Q: What is the starting design, and how does it sit on its target?

A: It is a helical minibinder of 71 residues, and it has no reliably predicted position on the target, a DUF3859 domain-containing protein from Rhodobacterales. All structures and binding outcomes here are computed, with no affinity measurements behind them.

Q: The target sequence is MKHWLAIFSLITLPFAGQAAPDMVSSEIAAIEFGILCAPEAVSTSPAPNTLAGITHVIGDSPQFVANSQIVPAAFGVGFGVRSRARRAEGLDNVTIVITHPPMGDNGTTVQSYTTGIGGGGDGSFSFYQFDYAYELQTGPWSFTALRNGKPLYAVSFEVVAPETLPELAGVCGYVDLLS

The binder starts as MRRFRMDEELEEFLKAAMRELAEDGEKLRRFKNAIQALVAAFEADGDLTNEELREAAREVYEEIIEEAEEQ

Co-folded model of the target and the binder:
């Protein structure tokens, strides 16, 4: 194996502080990304290519509490992407690929699931929420949306120790800043 | 674990794209981030080819460049 992946991994360090996607396709009419407070799920959907094996289905549109690509690794915190498709009927068969530092017993670095991107209203949300201690991995994370092998968007985040961002770590009210 | 082997055409495209983006560190960073995610997605899907990854990478490059030209 040529050093292909290692070459790309070496350049993530000066990323902090940027609030811009890495790319957005013309198929996407609107995009927003940042930190949100983990919403209550109304149900679950199977997601065999995730460590939890499910995704949470939410009933209400969550609101970003900060448009930040720097994320505190704290329970109750979520982060990710809202997007709306240019097509009024939306886009089906979208694969969301999330990359992150090694986590879990097998050192997993990639998780994915299939969803749609709506064409109206607030569009659709794809976010990760910190539910388990093994998920609190600091370092580079990314969200990529693909459809039929074509990229729709790519957004990078840096997850950091919550002590470095105390106002953001406590913004959701469920984070124990004193623990 | 599946491993995606990059062919010479893809490697040449990526090198050329990075050279063209080198004048703008932000665009270069965005391109590298997006390519890393694409490679991870393609490694997870054994039916995708070097040609398909090269075309996806080209689309990423074109979107980054087109955004700048709109400025």
């Amino acid at each position: 194996m040529k050093h292909w992946l290692a070459i790309f991994s070496l350049i993530t360090l000066p990323f902090a502080g940027q609030a811009a996607p890495d790319m957005v396709s013309s198929e996407i009419a609107a995009i927003e990304f940042g930190i949100l407070c983990a919403p209550e799920a109304v149900s679950t959907s199977p997601a065999p290519n995730t460590l939890a094996g499910i995704t949470h289905v939410i009933g209400d549109s969550p609101q970003f509490v900060a448009n930040s690509q720097i994320v505190p690794a704290a329970f109750g915190v979520g982060f990710g992407v809202r997007s709306r498709a240019r097509r009024a009927e939306g886009l089906d068969n979208v694969t969301i690929v999330i990359t992150h530092p090694p986590m879990g017993d097998n050192g997993t670095t990639v998780q994915s699931y299939t969803t749609g991107i709506g064409g109206g209203g607030d569009g659709s949300f794809s976010f990760y929420q910190f539910d388990y201690a093994y998920e609190l991995q600091t370092g580079p994370w990314s969200f990529t949306a693909l459809r039929n092998g074509k990229p729709l968007y790519a957004v990078s985040f840096e997850v950091v120790a919550p002590e470095t961002l105390p106002e953001l770590a406590g913004v959701c009210g469920y984070v124990d800043l004193l623990s | 674990m599946r491993r995606f082997r990059m062919d010479e055409e893809l490697e040449e495209f990526l090198k050329a794209a990075m050279r063209e983006l080198a004048e703008d560190g932000e665009k270069l960073r965005r391109f590298k981030n997006a390519i890393q995610a694409l490679v991870a997605a393609f490694e997870a899907d054994g039916d995708l080819t070097n040609e398909e990854l090269r075309e996806a990478a080209r689309e990423v490059y074109e979107e980054i460049i087109e955004e700048a030209e709109e400025q």

Taking that binder as the reference, what does Ala34→Lys in helix 2 do?

A: The design is predicted to bind more weakly, so Ala34 stays. Neither version settles into a dependable pose, so contacts cannot explain the difference.

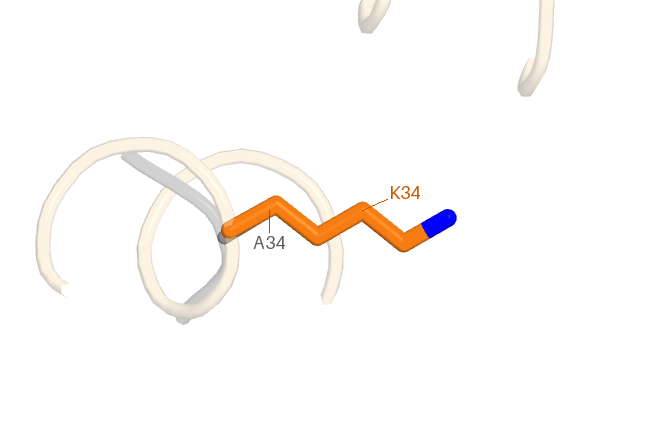
Ala34→Lys, with the old binder laid onto the new pose, the old side chain gray and the new orange; target residues, blue in close-ups, are too distant to appear. In every panel, a dashed line is a polar contact in that particular model; the text goes by what most predictions agree on, which may be fewer bonds.

Q: What about Gln36→Ser/Ala41→His, both in helix 2?

A: This pair is predicted to bind more tightly and becomes the reference. A defined pose emerges, with His41 resting against the target's strand residues Val97 and Leu146, while Ser36 makes no lasting contact. The histidine ring plausibly covers nonpolar surface beyond alanine's reach, though this comparison cannot separate the edits.

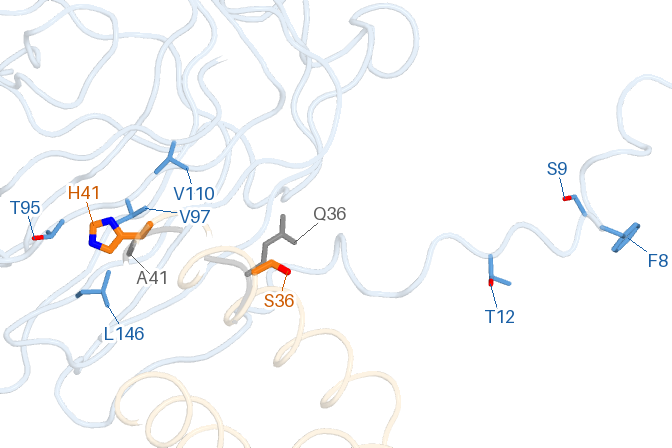
Gln36→Ser/Ala41→His, with target residues including Phe8, Val97 and Leu146.

Q: And Ala37→Leu in helix 2 with Glu52→Arg in helix 3?

A: Predicted binding is much weaker, and both edits are dropped. Ala37 lightly brushes the target's Val97, Thr99, Ser142 and Thr144, and Glu52 grazes its Gly149; afterwards the pose is uncertain. Leucine may crowd a close approach to the strands, but the charge reversal could also be responsible.

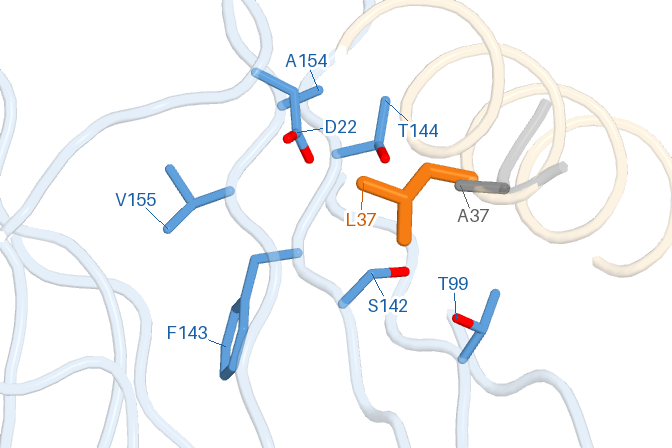
Ala37→Leu laid onto the earlier pose, near the target's Thr99, Ser142 and Thr144.

Q: How does His41→Ser fare alone?

A: It is predicted to bind much more weakly, so His41 is kept. The ring's contacts with the target's Val97 and Leu146 give way to no clear placement at all. Serine is small, like the original alanine, which suggests that this position needs enough bulk to cover that patch.

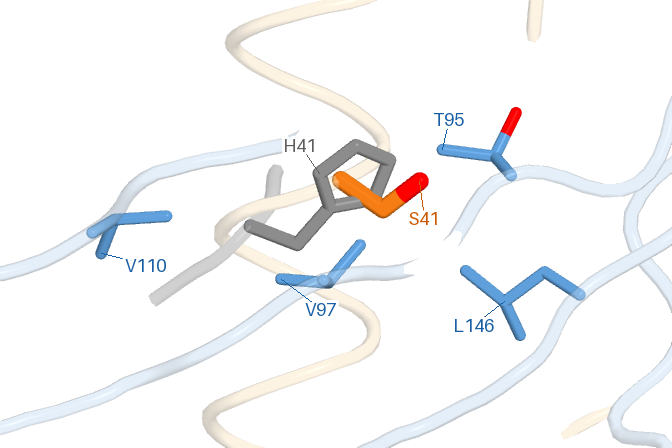
His41→Ser, with the target's Thr95, Val97, Val110 and Leu146.

Q: What happens with Glu59→Asp in helix 3?

A: Tighter binding is predicted, making this the reference. Glu59 lies against the target's Pro151; Asp59 keeps that contact and adds a salt bridge to the target's Lys150. The charge is unchanged, so the shorter side chain probably places it better.

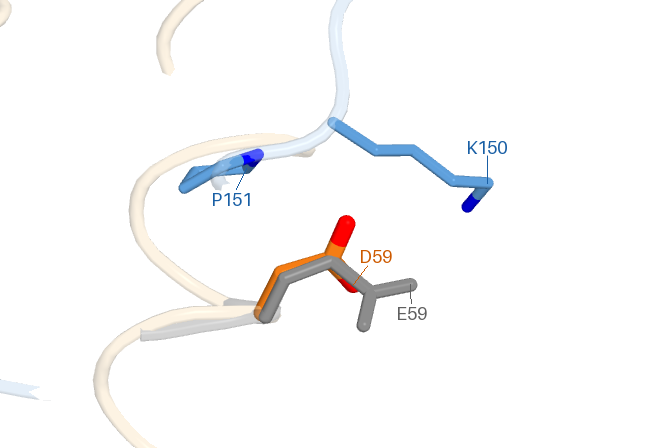
Glu59→Asp beside the target's Lys150 and Pro151.

Q: What comes of Asn33→Arg/Ala40→Tyr in helix 2?

A: The design is predicted to bind far more weakly and is set aside. In the reference, Asn33 hydrogen-bonds to the target's Asp22 and Ser156, while Ala40 just reaches its Thr99 and Val110. The variant has no reliable pose. Arginine might suit Asp22 in charge yet be too long for those hydrogen bonds, and tyrosine may not fit; either could account for the result.

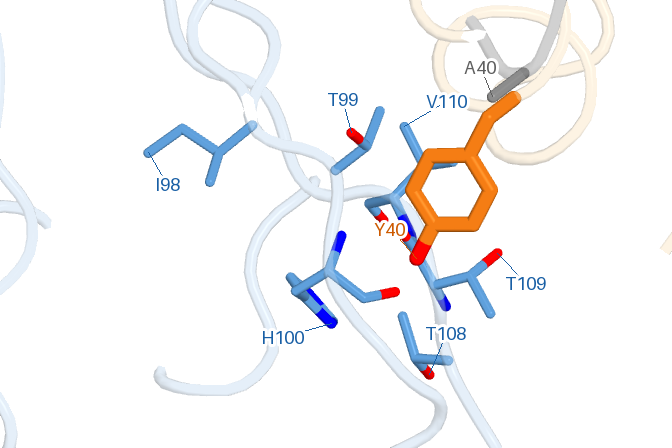
Ala40→Tyr laid onto the earlier pose, near the target's Thr99, His100 and Val110.

Q: And Asp59→Phe?

A: Much weaker binding is expected, so Asp59 remains. Phenylalanine could in principle lie against the target's Pro151, but it cannot form the salt bridge to Lys150, and the binder's placement becomes uncertain. Together with the glutamate comparison, this suggests a preference for a short acidic side chain.

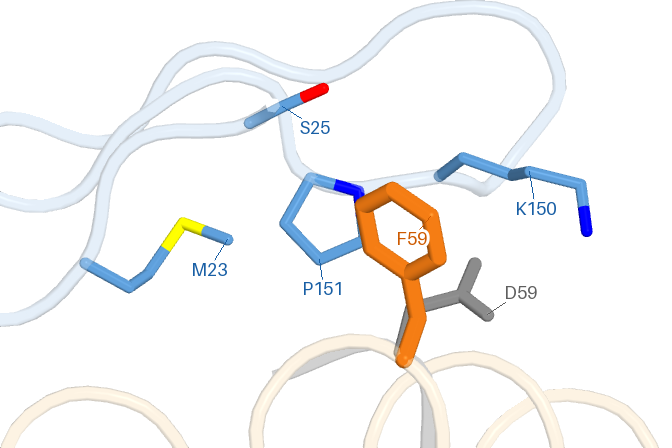
Asp59→Phe, with the target's Met23, Ser25, Lys150 and Pro151.

Q: What does Met6→Phe do, in a loop near the binder's N-terminus?

A: It is predicted to bind much more weakly and is not kept. Met6 has no consistent contact with the target, yet with phenylalanine the pose is no longer well defined. The contacts offer no explanation.

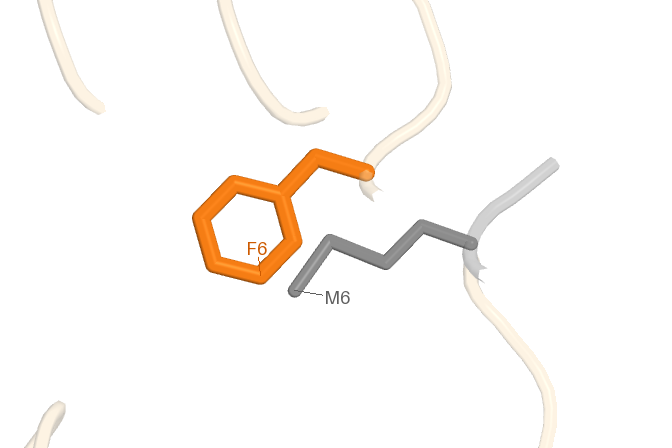
Met6→Phe, with no target residue near enough to draw.

Q: How about Leu38→Val/His41→Ser/Asp59→Glu, across helices 2 and 3?

A: Predicted binding weakens sharply, leaving the reference unchanged. There, Leu38 sits against the target's Leu146 and Pro151, His41 against Val97, and Asp59 pairs with Lys150; the variant cannot be placed reliably. Ser41 and Glu59 each fare less well in single comparisons, so the effect of shortening Leu38 remains unknown.

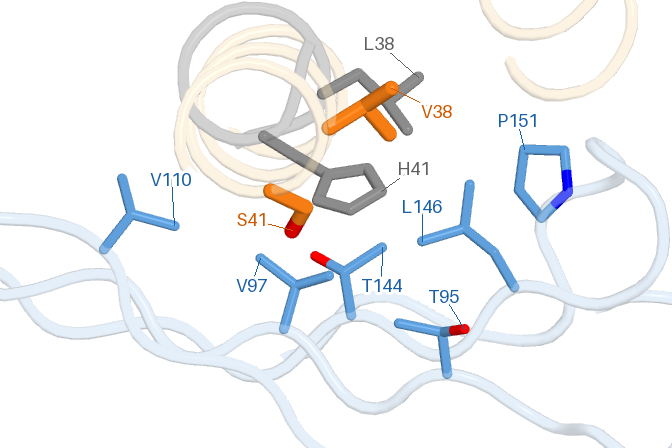
Leu38→Val/His41→Ser laid onto the earlier pose, near the target's Val97, Leu146 and Pro151.

Q: What about Ala40→Val alone?

A: The prediction is weaker binding, so Ala40 stays. Valine presses against the target's Thr99 and Val110, which alanine only skims, but the binder's Ala44 loses its contact with Val110. The branched side chain may hold the helix away from the strands, gaining contact locally at a neighbor's expense.

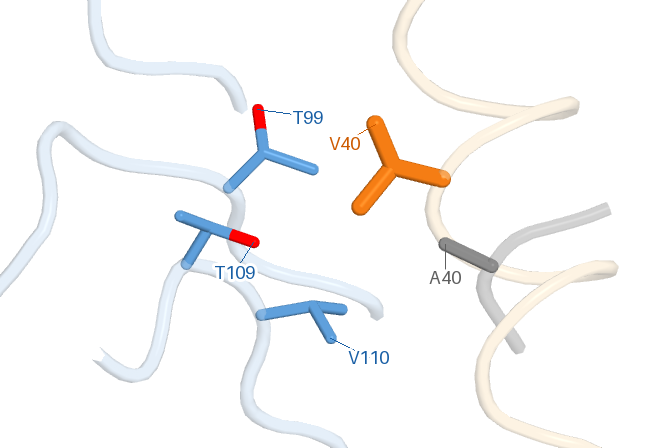
Ala40→Val, with the target's Thr99, Thr109 and Val110.

Q: And Phe42→Ala in helix 2?

A: This design is predicted to bind more tightly and takes over as the reference. Neither side chain touches the target consistently, but the pose shifts. The binder's Met6 and Leu14 now meet the target's Trp4, and its Lys32 meets the target's Ile11. Removing the ring may let the helices settle differently, an indirect effect.

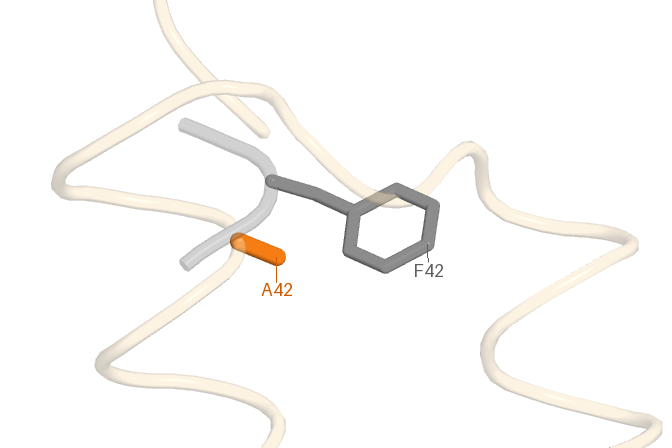
Phe42→Ala, with no target residue within drawing distance.

Q: What follows from Arg29→Leu/Glu43→Pro, both in helix 2?

A: Binding is predicted to be far weaker, and neither edit carries forward. Arg29 lies against the target's Phe15 and Glu43 against its Leu5, whereas the variant has no settled pose. Proline lacks the backbone NH that a helix uses for hydrogen bonding, making it a plausible cause, but its effect is not separated from leucine's.

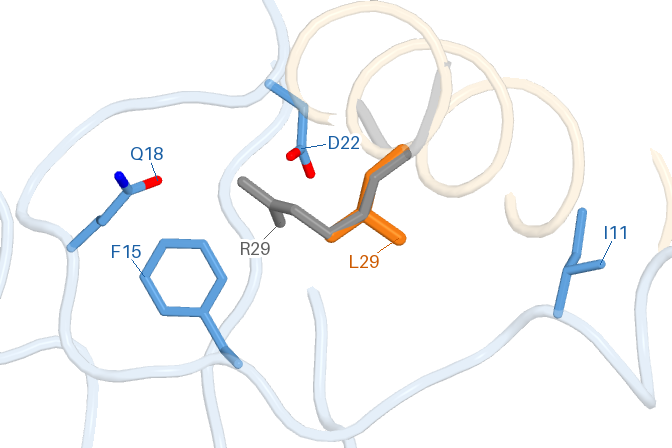
Arg29→Leu laid onto the earlier pose, near the target's Ile11, Phe15, Gln18 and Asp22.

Q: How does Lys32→Glu in the same helix fare?

A: It is predicted to bind more tightly and is the new reference. Lys32 touches the target's Ile11, while Glu32 has no persistent partner. The binder's Ser36 also leaves the target's Phe8, and its Asp45 loses a hydrogen bond to the target's Ser112. These losses do not explain the gain, though they suggest those contacts are dispensable.

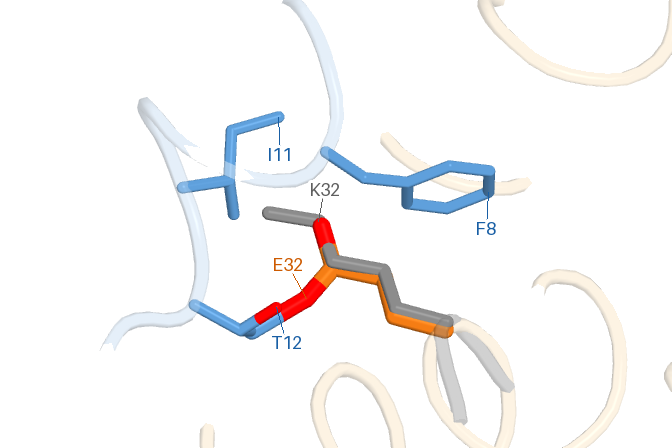
Lys32→Glu, with the target's Phe8, Ile11 and Thr12.

Q: And Glu26→Asp/Ile35→Val/Asp45→Thr, all along helix 2?

A: Together they give tighter predicted binding, and all three enter the reference. Positions 26 and 35 make no regular target contact before or after, and Thr45, like Asp45, only grazes the target's Asn49 and Ser112. The binder's Ala40 takes over from Ala44 against the target's Val110, and its Arg30 loses a hydrogen bond to the backbone of the target's Pro21. The helix may be seated a little differently, but no single edit can be credited.

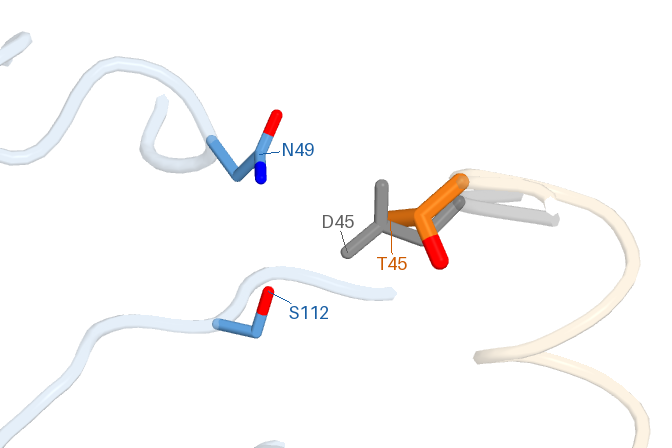
Asp45→Thr near the target's Asn49 and Ser112.

Q: What does Glu43→Leu in helix 2 do alongside Ala56→Val in helix 3?

A: The pair is predicted to bind much more weakly and is discarded. Glu43 has no stable target contact in this reference, while Ala56 nestles against the target's Pro151. With the edits, the pose becomes doubtful. Valine may be too bulky there and favors helices less than alanine, although Leu43 could contribute.

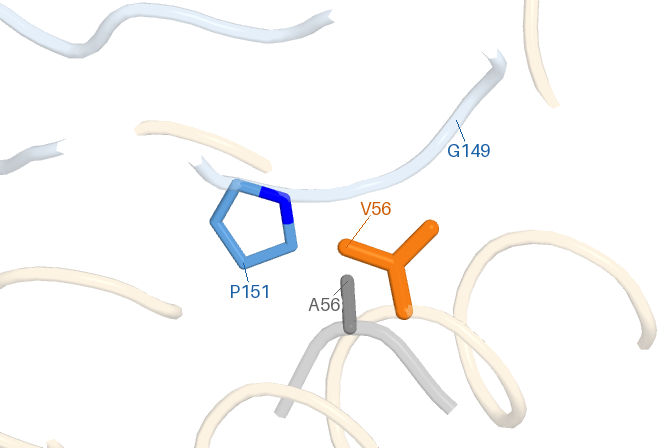
Ala56→Val, with the target's Gly149 and Pro151.

Q: What about Leu38→Gln/Val39→Lys in helix 2, plus Glu63→Arg in helix 3?

A: A large drop in binding is predicted, so the reference stands. Leu38 contacts the target's Leu146, Glu63 lies along its Met23, and Val39 has no steady partner; the variant has no trustworthy pose. Polar glutamine may suit Leu146 poorly, but the two new positive charges prevent assigning a cause.

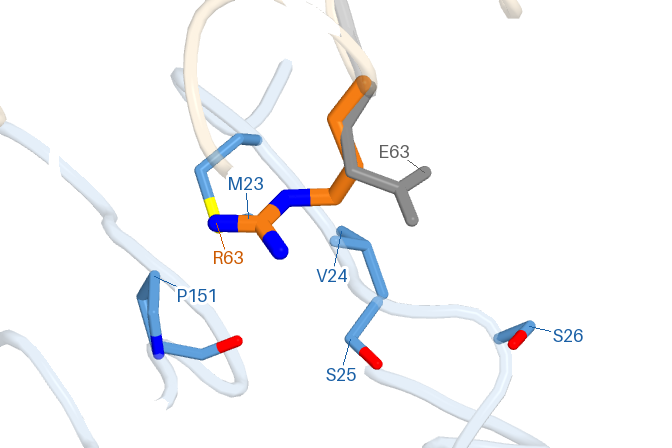
Glu63→Arg laid onto the earlier pose, near the target's Met23, Val24, Ser25 and Pro151.

Q: And Ala34→Leu?

A: It is predicted to bind more weakly, so Ala34 is retained. Alanine lightly touches the target's Asp22, Met23 and Ala154, while leucine makes fuller contact with Met23, Pro151 and Ala154. However, the binder's Asp59 loses Pro151, and its Val60 and Glu63 lose Met23. Leucine seems to occupy surface that helix 3 otherwise uses. A preference for a small residue also fits the earlier lysine result, though that pose is uncertain.

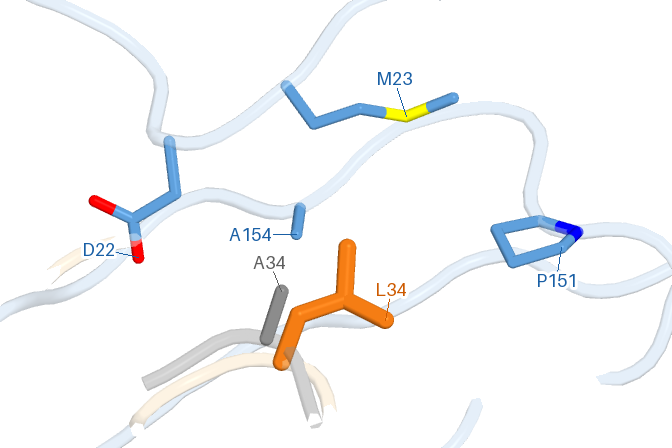
Ala34→Leu among the target's Asp22, Met23, Pro151 and Ala154.

Q: Which design comes out best overall?

A: The one carrying Glu26→Asp/Lys32→Glu/Ile35→Val/Gln36→Ser/Ala41→His/Phe42→Ala/Asp45→Thr/Glu59→Asp. It is predicted to bind much more tightly than the start, with a confidently modelled interface.

Its sequence is MRRFRMDEELEEFLKAAMRELAEDGDKLRRFENAVSALVAHAEATGDLTNEELREAARDVYEEIIEEAEEQ

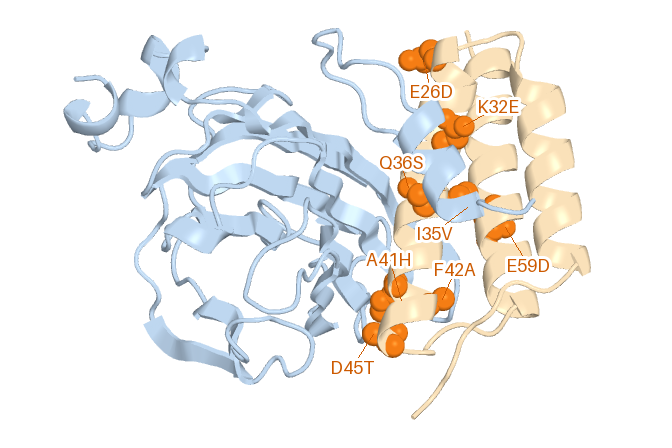
The whole final complex, with the target pale blue, the binder pale orange and the side chains that differ from the start as orange spheres.

Q: What does this target want from a binder?

A: The predictions favor helices lying close against the target's strands. The best-supported choices are a ring-sized side chain at binder position 41, histidine against the target's Val97, and a short acid at 59, aspartate pairing with the target's Lys150.

Around these, the binder's Leu38 and Leu48 cover the target's Leu146, its Ala56 and Val60 meet Pro151, and its Val60 and Glu63 meet Met23. On the polar side, the binder's Arg30 hydrogen-bonds to the backbone of the target's Asp22, and its Asn33 to Ser156. The binder's Met18 reaches the target's Trp4. None of these binder residues is varied alone, so their requirements are less certain.

The predictions also favor alanine at binder positions 34 and 40, and more tentatively at 37 and 56, with Ala42 and Glu32 helping without direct contact. They argue against shrinking His41, replacing Asp59, putting phenylalanine at 6, or adding bulk that gains a local contact while displacing others.